Interviewer: The target is a response regulatory domain-containing protein from the Parcubacteria group, and the binder is a 65-residue minibinder.

Target sequence: MAEEIKKKIVIVEDDPFLNRVLLSKLKKFDFDIIQIKDGNKVMDIISKEMPDLILLDLMLPQKSGFEILADLKKDVKLKDIPVLILTNLGQDEEKKRGLSLGALEYLVKTDIKLEEIVEKINNYLKI

Starting design: SEDERRMRKFREIIRAVEAMESDLEVMEFLIEQVNEADGEGDDKMIGLLHQLYFKTMKERAEAAQ

Predicted structure:
Amino acid sequence: MAEEIKKKIVIVEDDPFLNRVLLSKLKKFDFDIIQIKDGNKVMDIISKEMPDLILLDLMLPQKSGFEILADLKKDVKLKDIPVLILTNLGQDEEKKRGLSLGALEYLVKTDIKLEEIVEKINNYLKI
Amino acid sequence: SEDERRMRKFREIIRAVEAMESDLEVMEFLIEQVNEADGEGDDKMIGLLHQLYFKTMKERAEAAQ
């Protein structure tokens, strides 16, 4: 028995509007989507779920997304999970910091179209 | 045309947003519009609403300075 295994995406984002829009677009691609709004729960949930890709906002109310990224990349089991940053923080210094911590992409919410976010997700999942 | 109806509705949505004072009200209203567009399969409207949301929130944050 060989059922096709769905790609699992974790979205760390507390903005209800963006969460709703991303869900609408991504449901068309047969993904298993887990949304996390509380930065304090991210490490436990990712450790349990072992997603194929993480979409990470840096601006979270409880825990810095930079801290989460650093924690992910120093964990032997989690460091190889692709992380795409999607955030309002658009300054060059923050972009350099996110990339140096190990993110594969740094996407600024106000600069990127919704279709481009989906395209990058599909590219890194190799679909 | 379908594009003309979409743009007419989108302009009405813009006018409604401009009359709103609360960021929470704007967000909740635009989520409702996404729900409707999603139910109709109107991906172009979803893209317009996404653009409107971030432009609106940026402008409102700058005006609050």

How does the design sit?

Designer: Its second and third helices face the target. Binder M27, L30, I31, V34, H50, Y53 and F54 cover a largely nonpolar patch including target P16, F17, L18, V21 and L114. Binder N35, D38 and D43 make polar contacts around target R20, S24 and K28. All structures and outcomes here are computed, and none is confirmed by experiment.

Interviewer: Each trial tests a binder substitution against the baseline, the best design so far. M27, on the second helix, rests against target P16. Is M27Q worth keeping?

Designer: Yes, predicted binding improves, and Q27 joins the baseline. Glutamine still meets P16 and adds a hydrogen bond to target D15. A polar side chain probably suits the neighbourhood of that carboxylate.

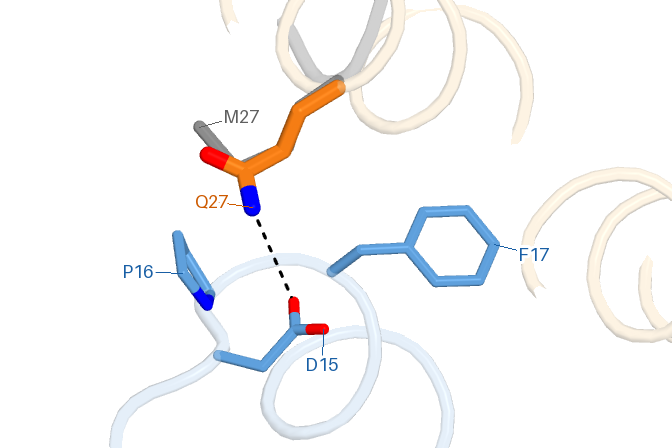
M27Q beside target D15, P16 and F17, with the old side chain gray, the new one orange and target residues blue. These views use one predicted model apiece and draw its polar contacts as dashes; some don't hold up in repeat predictions, and the text doesn't count them.

Interviewer: H50, on the third helix, lies against target V21 and L114. Does H50Q outperform the baseline?

Designer: No, it is predicted to underperform. Glutamine only grazes target F17, I112 and L114, and binder D38 loses its hydrogen bond to target S24. A flexible amide seems to fill this nonpolar site less well than a ring.

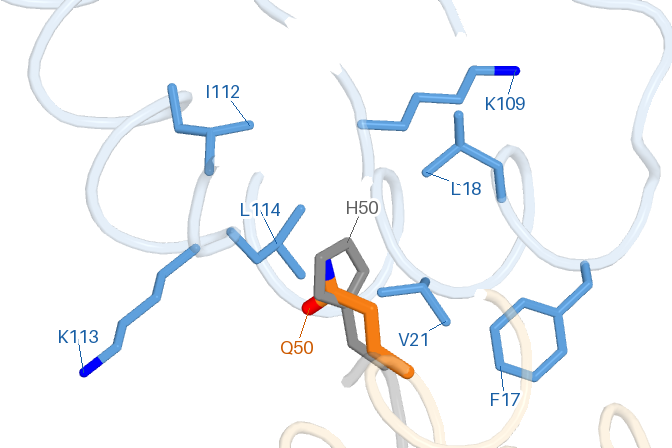
H50Q among target F17, L18, V21, K109, I112 and L114.

Interviewer: I46, on the same helix, brushes target V21, S24 and L114. Does I46Q tighten or loosen binding?

Designer: It loosens it, going by the prediction. Glutamine hydrogen-bonds to S24, but binder H50 loses target V21 and binder Q27 loses its bond to target D15. The new bond apparently cannot repay those losses.

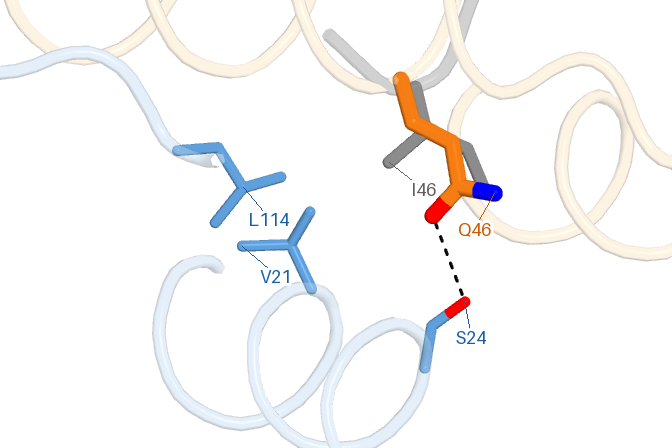
I46Q with target V21, S24 and L114.

Interviewer: Q27 bonds to target D15 and touches P16. Would Q27F strengthen the grip?

Designer: No, the modelled grip is far weaker. The ring lies against target P16 and F17 but cannot hydrogen-bond to D15. Binder Y53 also loses D15, while binder I31 shifts from target P16 to R20. The bulky ring may displace its neighbours.

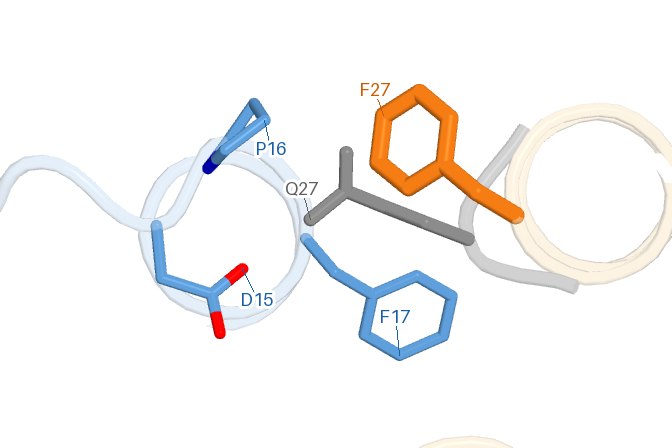
Q27F with target D15, P16 and F17.

Interviewer: E28, on the binder's second helix, has no lasting contact with the target. Is E28Q worth adopting?

Designer: Not especially; predicted binding hardly changes. Glutamine makes no stable contact either, so removing the charge probably matters little here.

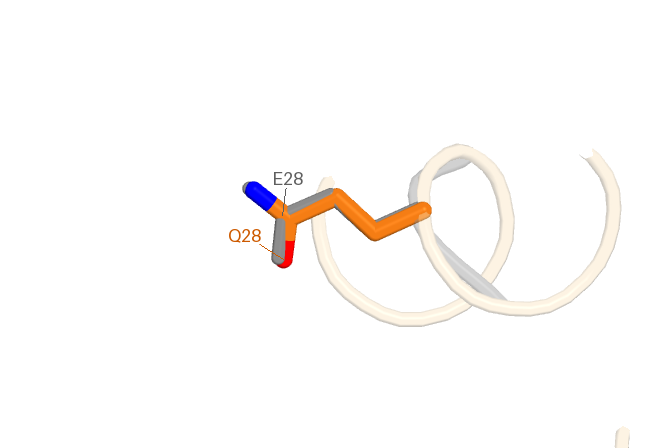
E28Q, with no target residue near enough to draw.

Interviewer: Y53, on the third helix, hydrogen-bonds to target D15 and lies against both D15 and F17. Is it fair to say Y53K beats the baseline?

Designer: No, it falls far behind in the prediction. Lysine forms a salt bridge with D15 and still touches F17, but binder Q27 loses its bond to D15. Tyrosine offers a broad ring and a hydroxyl together, which a charge on a thin chain apparently cannot replace.

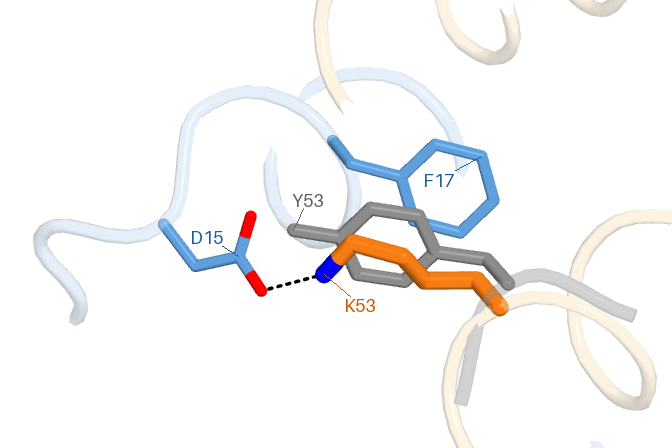
Y53K with target D15 and F17.

Interviewer: L49, also on the third helix, just reaches target F17. Is binding tighter or looser with L49F?

Designer: Seemingly neither, as modelled. The larger side chain still only skims F17, so the extra bulk appears to go unused.

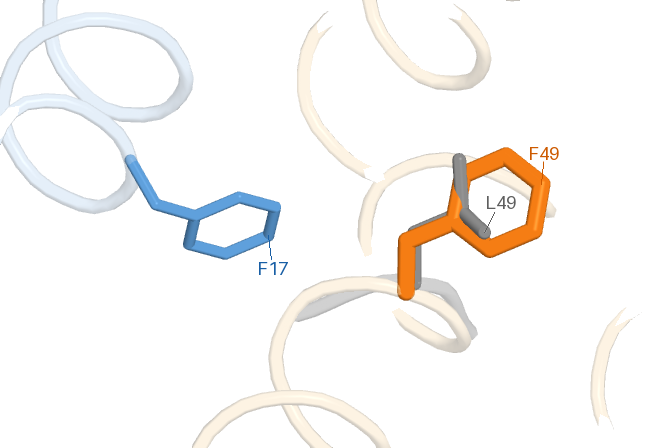
L49F beside target F17.

Interviewer: Would L49V, replacing that same lightly touching leucine, strengthen the hold?

Designer: No, predicted binding stays roughly where it is. Valine settles against target F17, while binder D38 loses its bond to target S24. This position seems tolerant of different nonpolar sizes, and L49 stays.

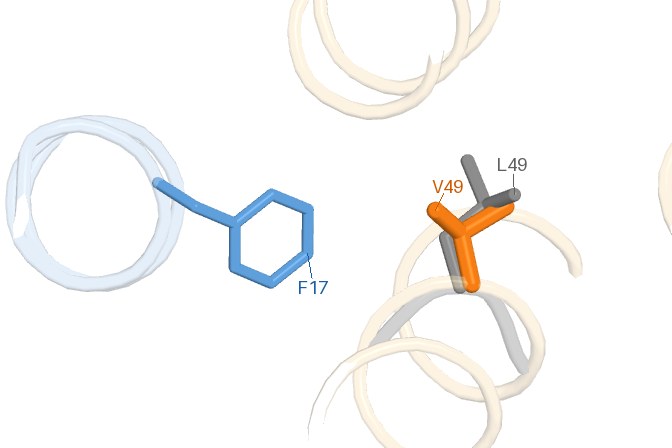
L49V beside target F17.

Interviewer: I31, on the second helix, covers target P16 and F17. Is I31T worth taking forward?

Designer: Not particularly; computed binding is about level. Threonine contacts target R20 instead, and binder D38 trades its hydrogen bond with target S24 for simple contact. The rearrangements may roughly cancel.

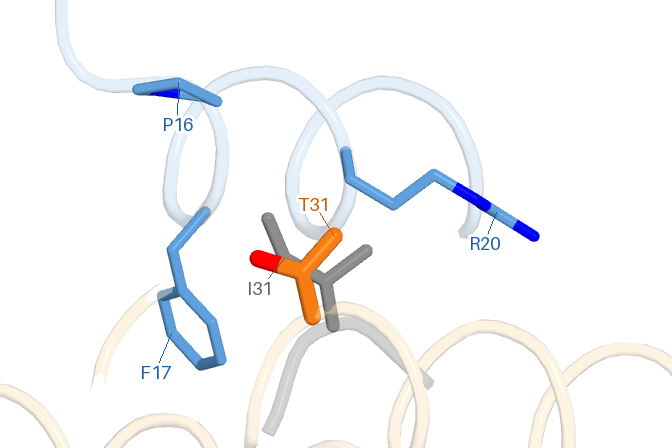
I31T with target P16, F17 and R20.

Interviewer: Back to H50, against target V21 and L114. Does H50F outperform the baseline?

Designer: It does in the prediction, so F50 joins Q27 in the baseline. Phenylalanine keeps L114 and reaches target L18 and I117. A broad, flat, nonpolar ring probably fits among these side chains better than the smaller, more polar histidine.

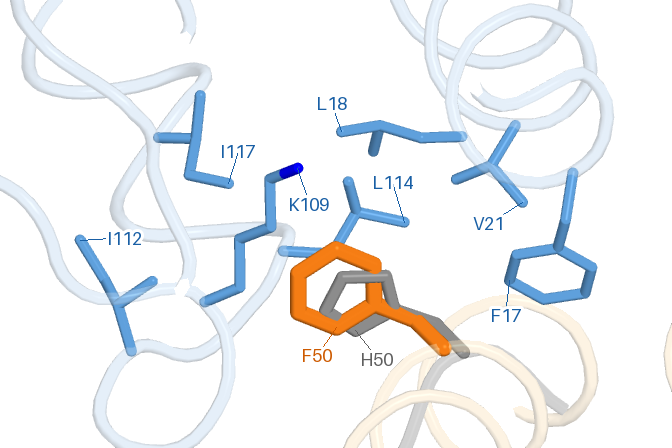
H50F among target F17, L18, V21, L114 and I117.

Interviewer: D38, on the second helix, forms a salt bridge with target R20 and a hydrogen bond with S24. Does D38A tighten or loosen things?

Designer: Neither, by the look of the model. Alanine only brushes those residues, and binder V34 loses R20 too. The contacts don't explain the tie, though exposed polar bonds often add little because water competes for them.

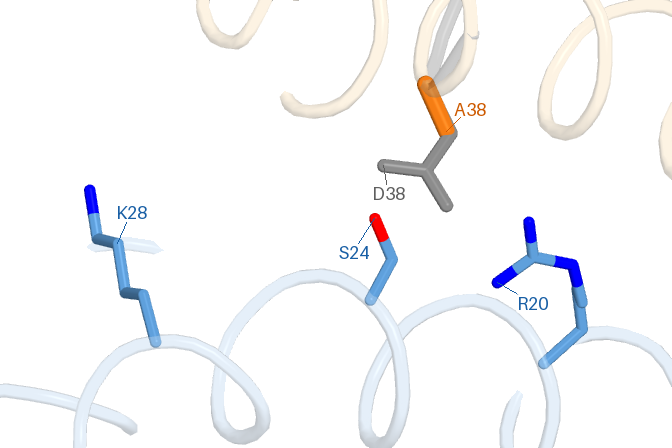
D38A with target R20, S24 and K28.

Interviewer: D43, on the third helix, pairs with target K28. Would D43E strengthen the grip?

Designer: No, the expected grip is much the same. The longer glutamate bridges to both target K25 and K28, but pairing with another flexible surface lysine seems to be worth little.

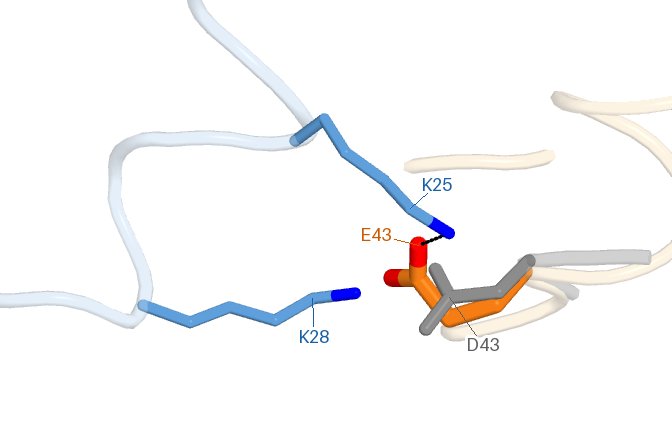
D43E with target K25 and K28.

Interviewer: Q27 still bonds to target D15 and meets P16. Would Q27S be worth keeping?

Designer: Not especially; predicted binding scarcely moves. Serine gives up both contacts and just grazes target F17, which binder F54 now loses. So the D15 bond looks dispensable in this baseline. Being polar and not bulky may matter more here.

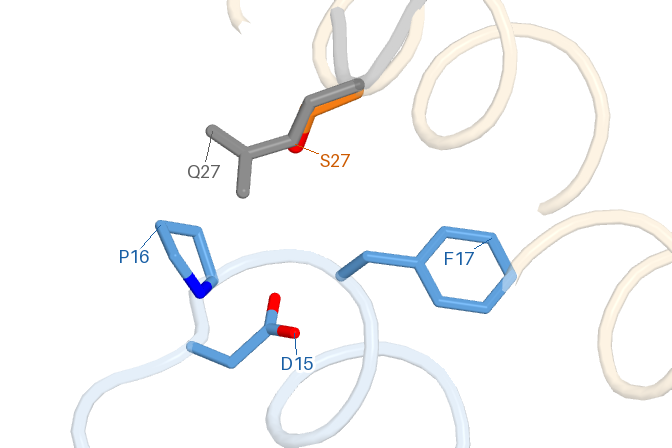
Q27S with target D15, P16 and F17.

Interviewer: L30, on the second helix, sits against target F17. Does L30F do better than the baseline?

Designer: No, they are predicted to be on par. Phenylalanine meets the same F17 and gains no other partner, suggesting that leucine already supplies enough nonpolar surface.

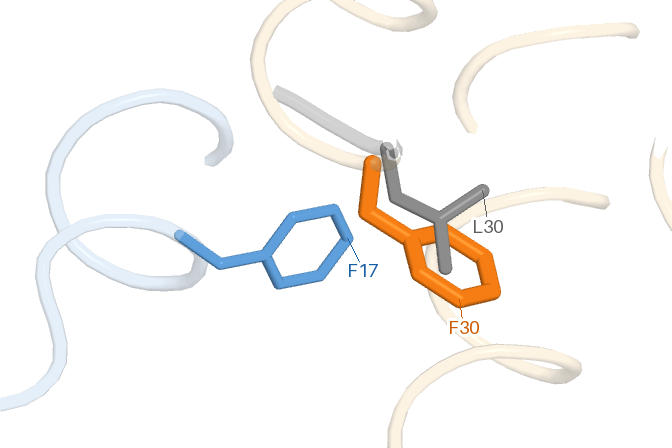
L30F beside target F17.

Interviewer: F50 nestles among target L18, L114 and I117. With F50L, is binding tightened or loosened?

Designer: Greatly loosened, according to the model. Leucine keeps L114 but touches target F17 and V21 in place of L18 and I117. Binder Q27 and D38 lose their hydrogen bonds and binder F54 loses F17, though binder D43 gains a salt bridge to target K25. Being nonpolar is apparently not enough; the site seems to need the ring's reach and shape.

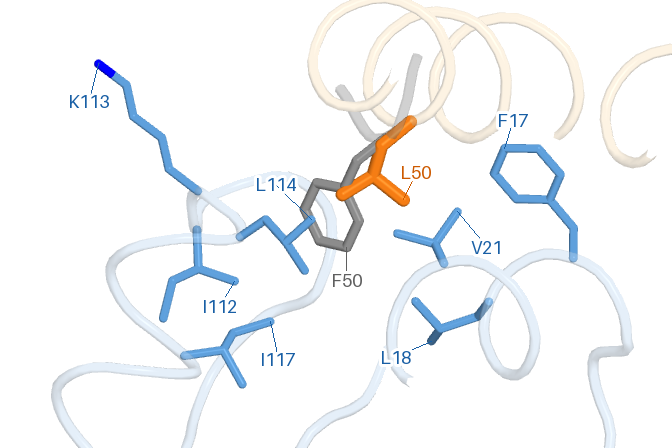
F50L among target F17, L18, V21, L114 and I117.

Interviewer: N35, on the second helix, hydrogen-bonds to target R20. Would N35K strengthen the hold?

Designer: No, computed binding stays about level. Lysine lies along R20, bringing like charges together, and binder D38 loses its salt bridge there. Meanwhile binder F50 gains target V21. Surrounding water may soften the repulsion.

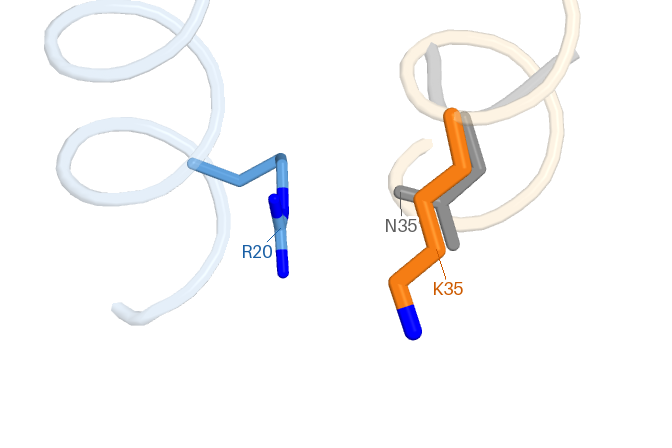
N35K beside target R20.

Interviewer: And N35E, replacing that same hydrogen bond donor and acceptor at target R20? Is it worth adopting?

Designer: Not really; predicted binding changes little. Glutamate forms a salt bridge with R20, while binder V34 and D38 no longer press against that arginine. Since either charge gives a tie, this position probably contributes little.

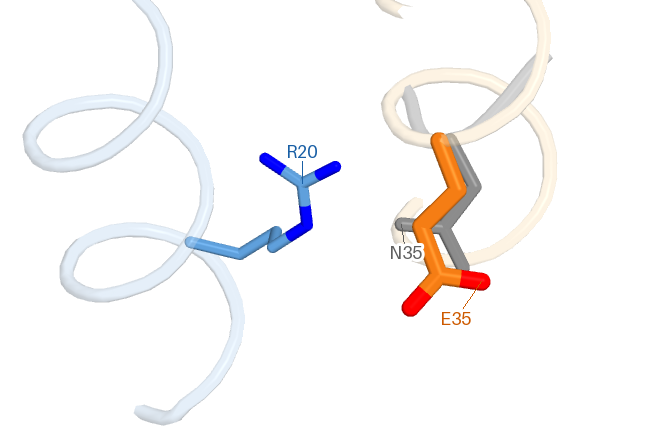
N35E beside target R20.

Interviewer: L30 remains against target F17. Does L30R outperform the baseline?

Designer: No, it is predicted to do far worse. Arginine still touches F17, but binder F54 loses that contact. F54 also loses it with Q27S at no apparent cost, so the likelier problem is placing a charged group in a nonpolar cluster.

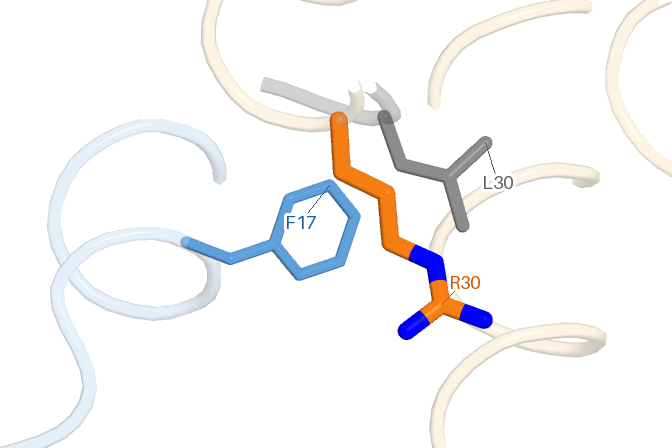
L30R beside target F17.

Interviewer: Which design comes out best overall?

Designer: The one carrying M27Q and H50F, which is predicted to bind far better than the start.

Final design: SEDERRMRKFREIIRAVEAMESDLEVQEFLIEQVNEADGEGDDKMIGLLFQLYFKTMKERAEAAQ

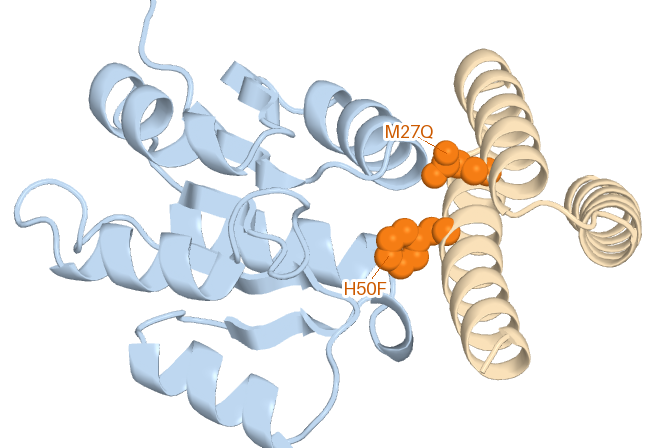
The final complex, with the target pale blue, the binder pale orange and the side chains that differ from the start as orange spheres.

Interviewer: What does this target want from a binder?

Designer: The predictions favor a well-fitted nonpolar centre. Binder position 50 does best with phenylalanine, reaching target L18, L114 and I117. Position 30 wants a nonpolar side chain against target F17, either leucine or phenylalanine. Tyrosine suits 53, covering F17 while bonding to target D15, and 27 favors a modest polar residue such as glutamine or serine. Binder V34 and F54 also sit in the interface, but no trial substitutes them.

The predictions argue against arginine at 30, lysine at 53, phenylalanine at 27, leucine or glutamine at 50, and glutamine in place of I46. Binder positions 28, 31, 35, 38, 43 and 49 tolerate the substitutions tried, and extra salt bridges around the rim bring no clear predicted gain.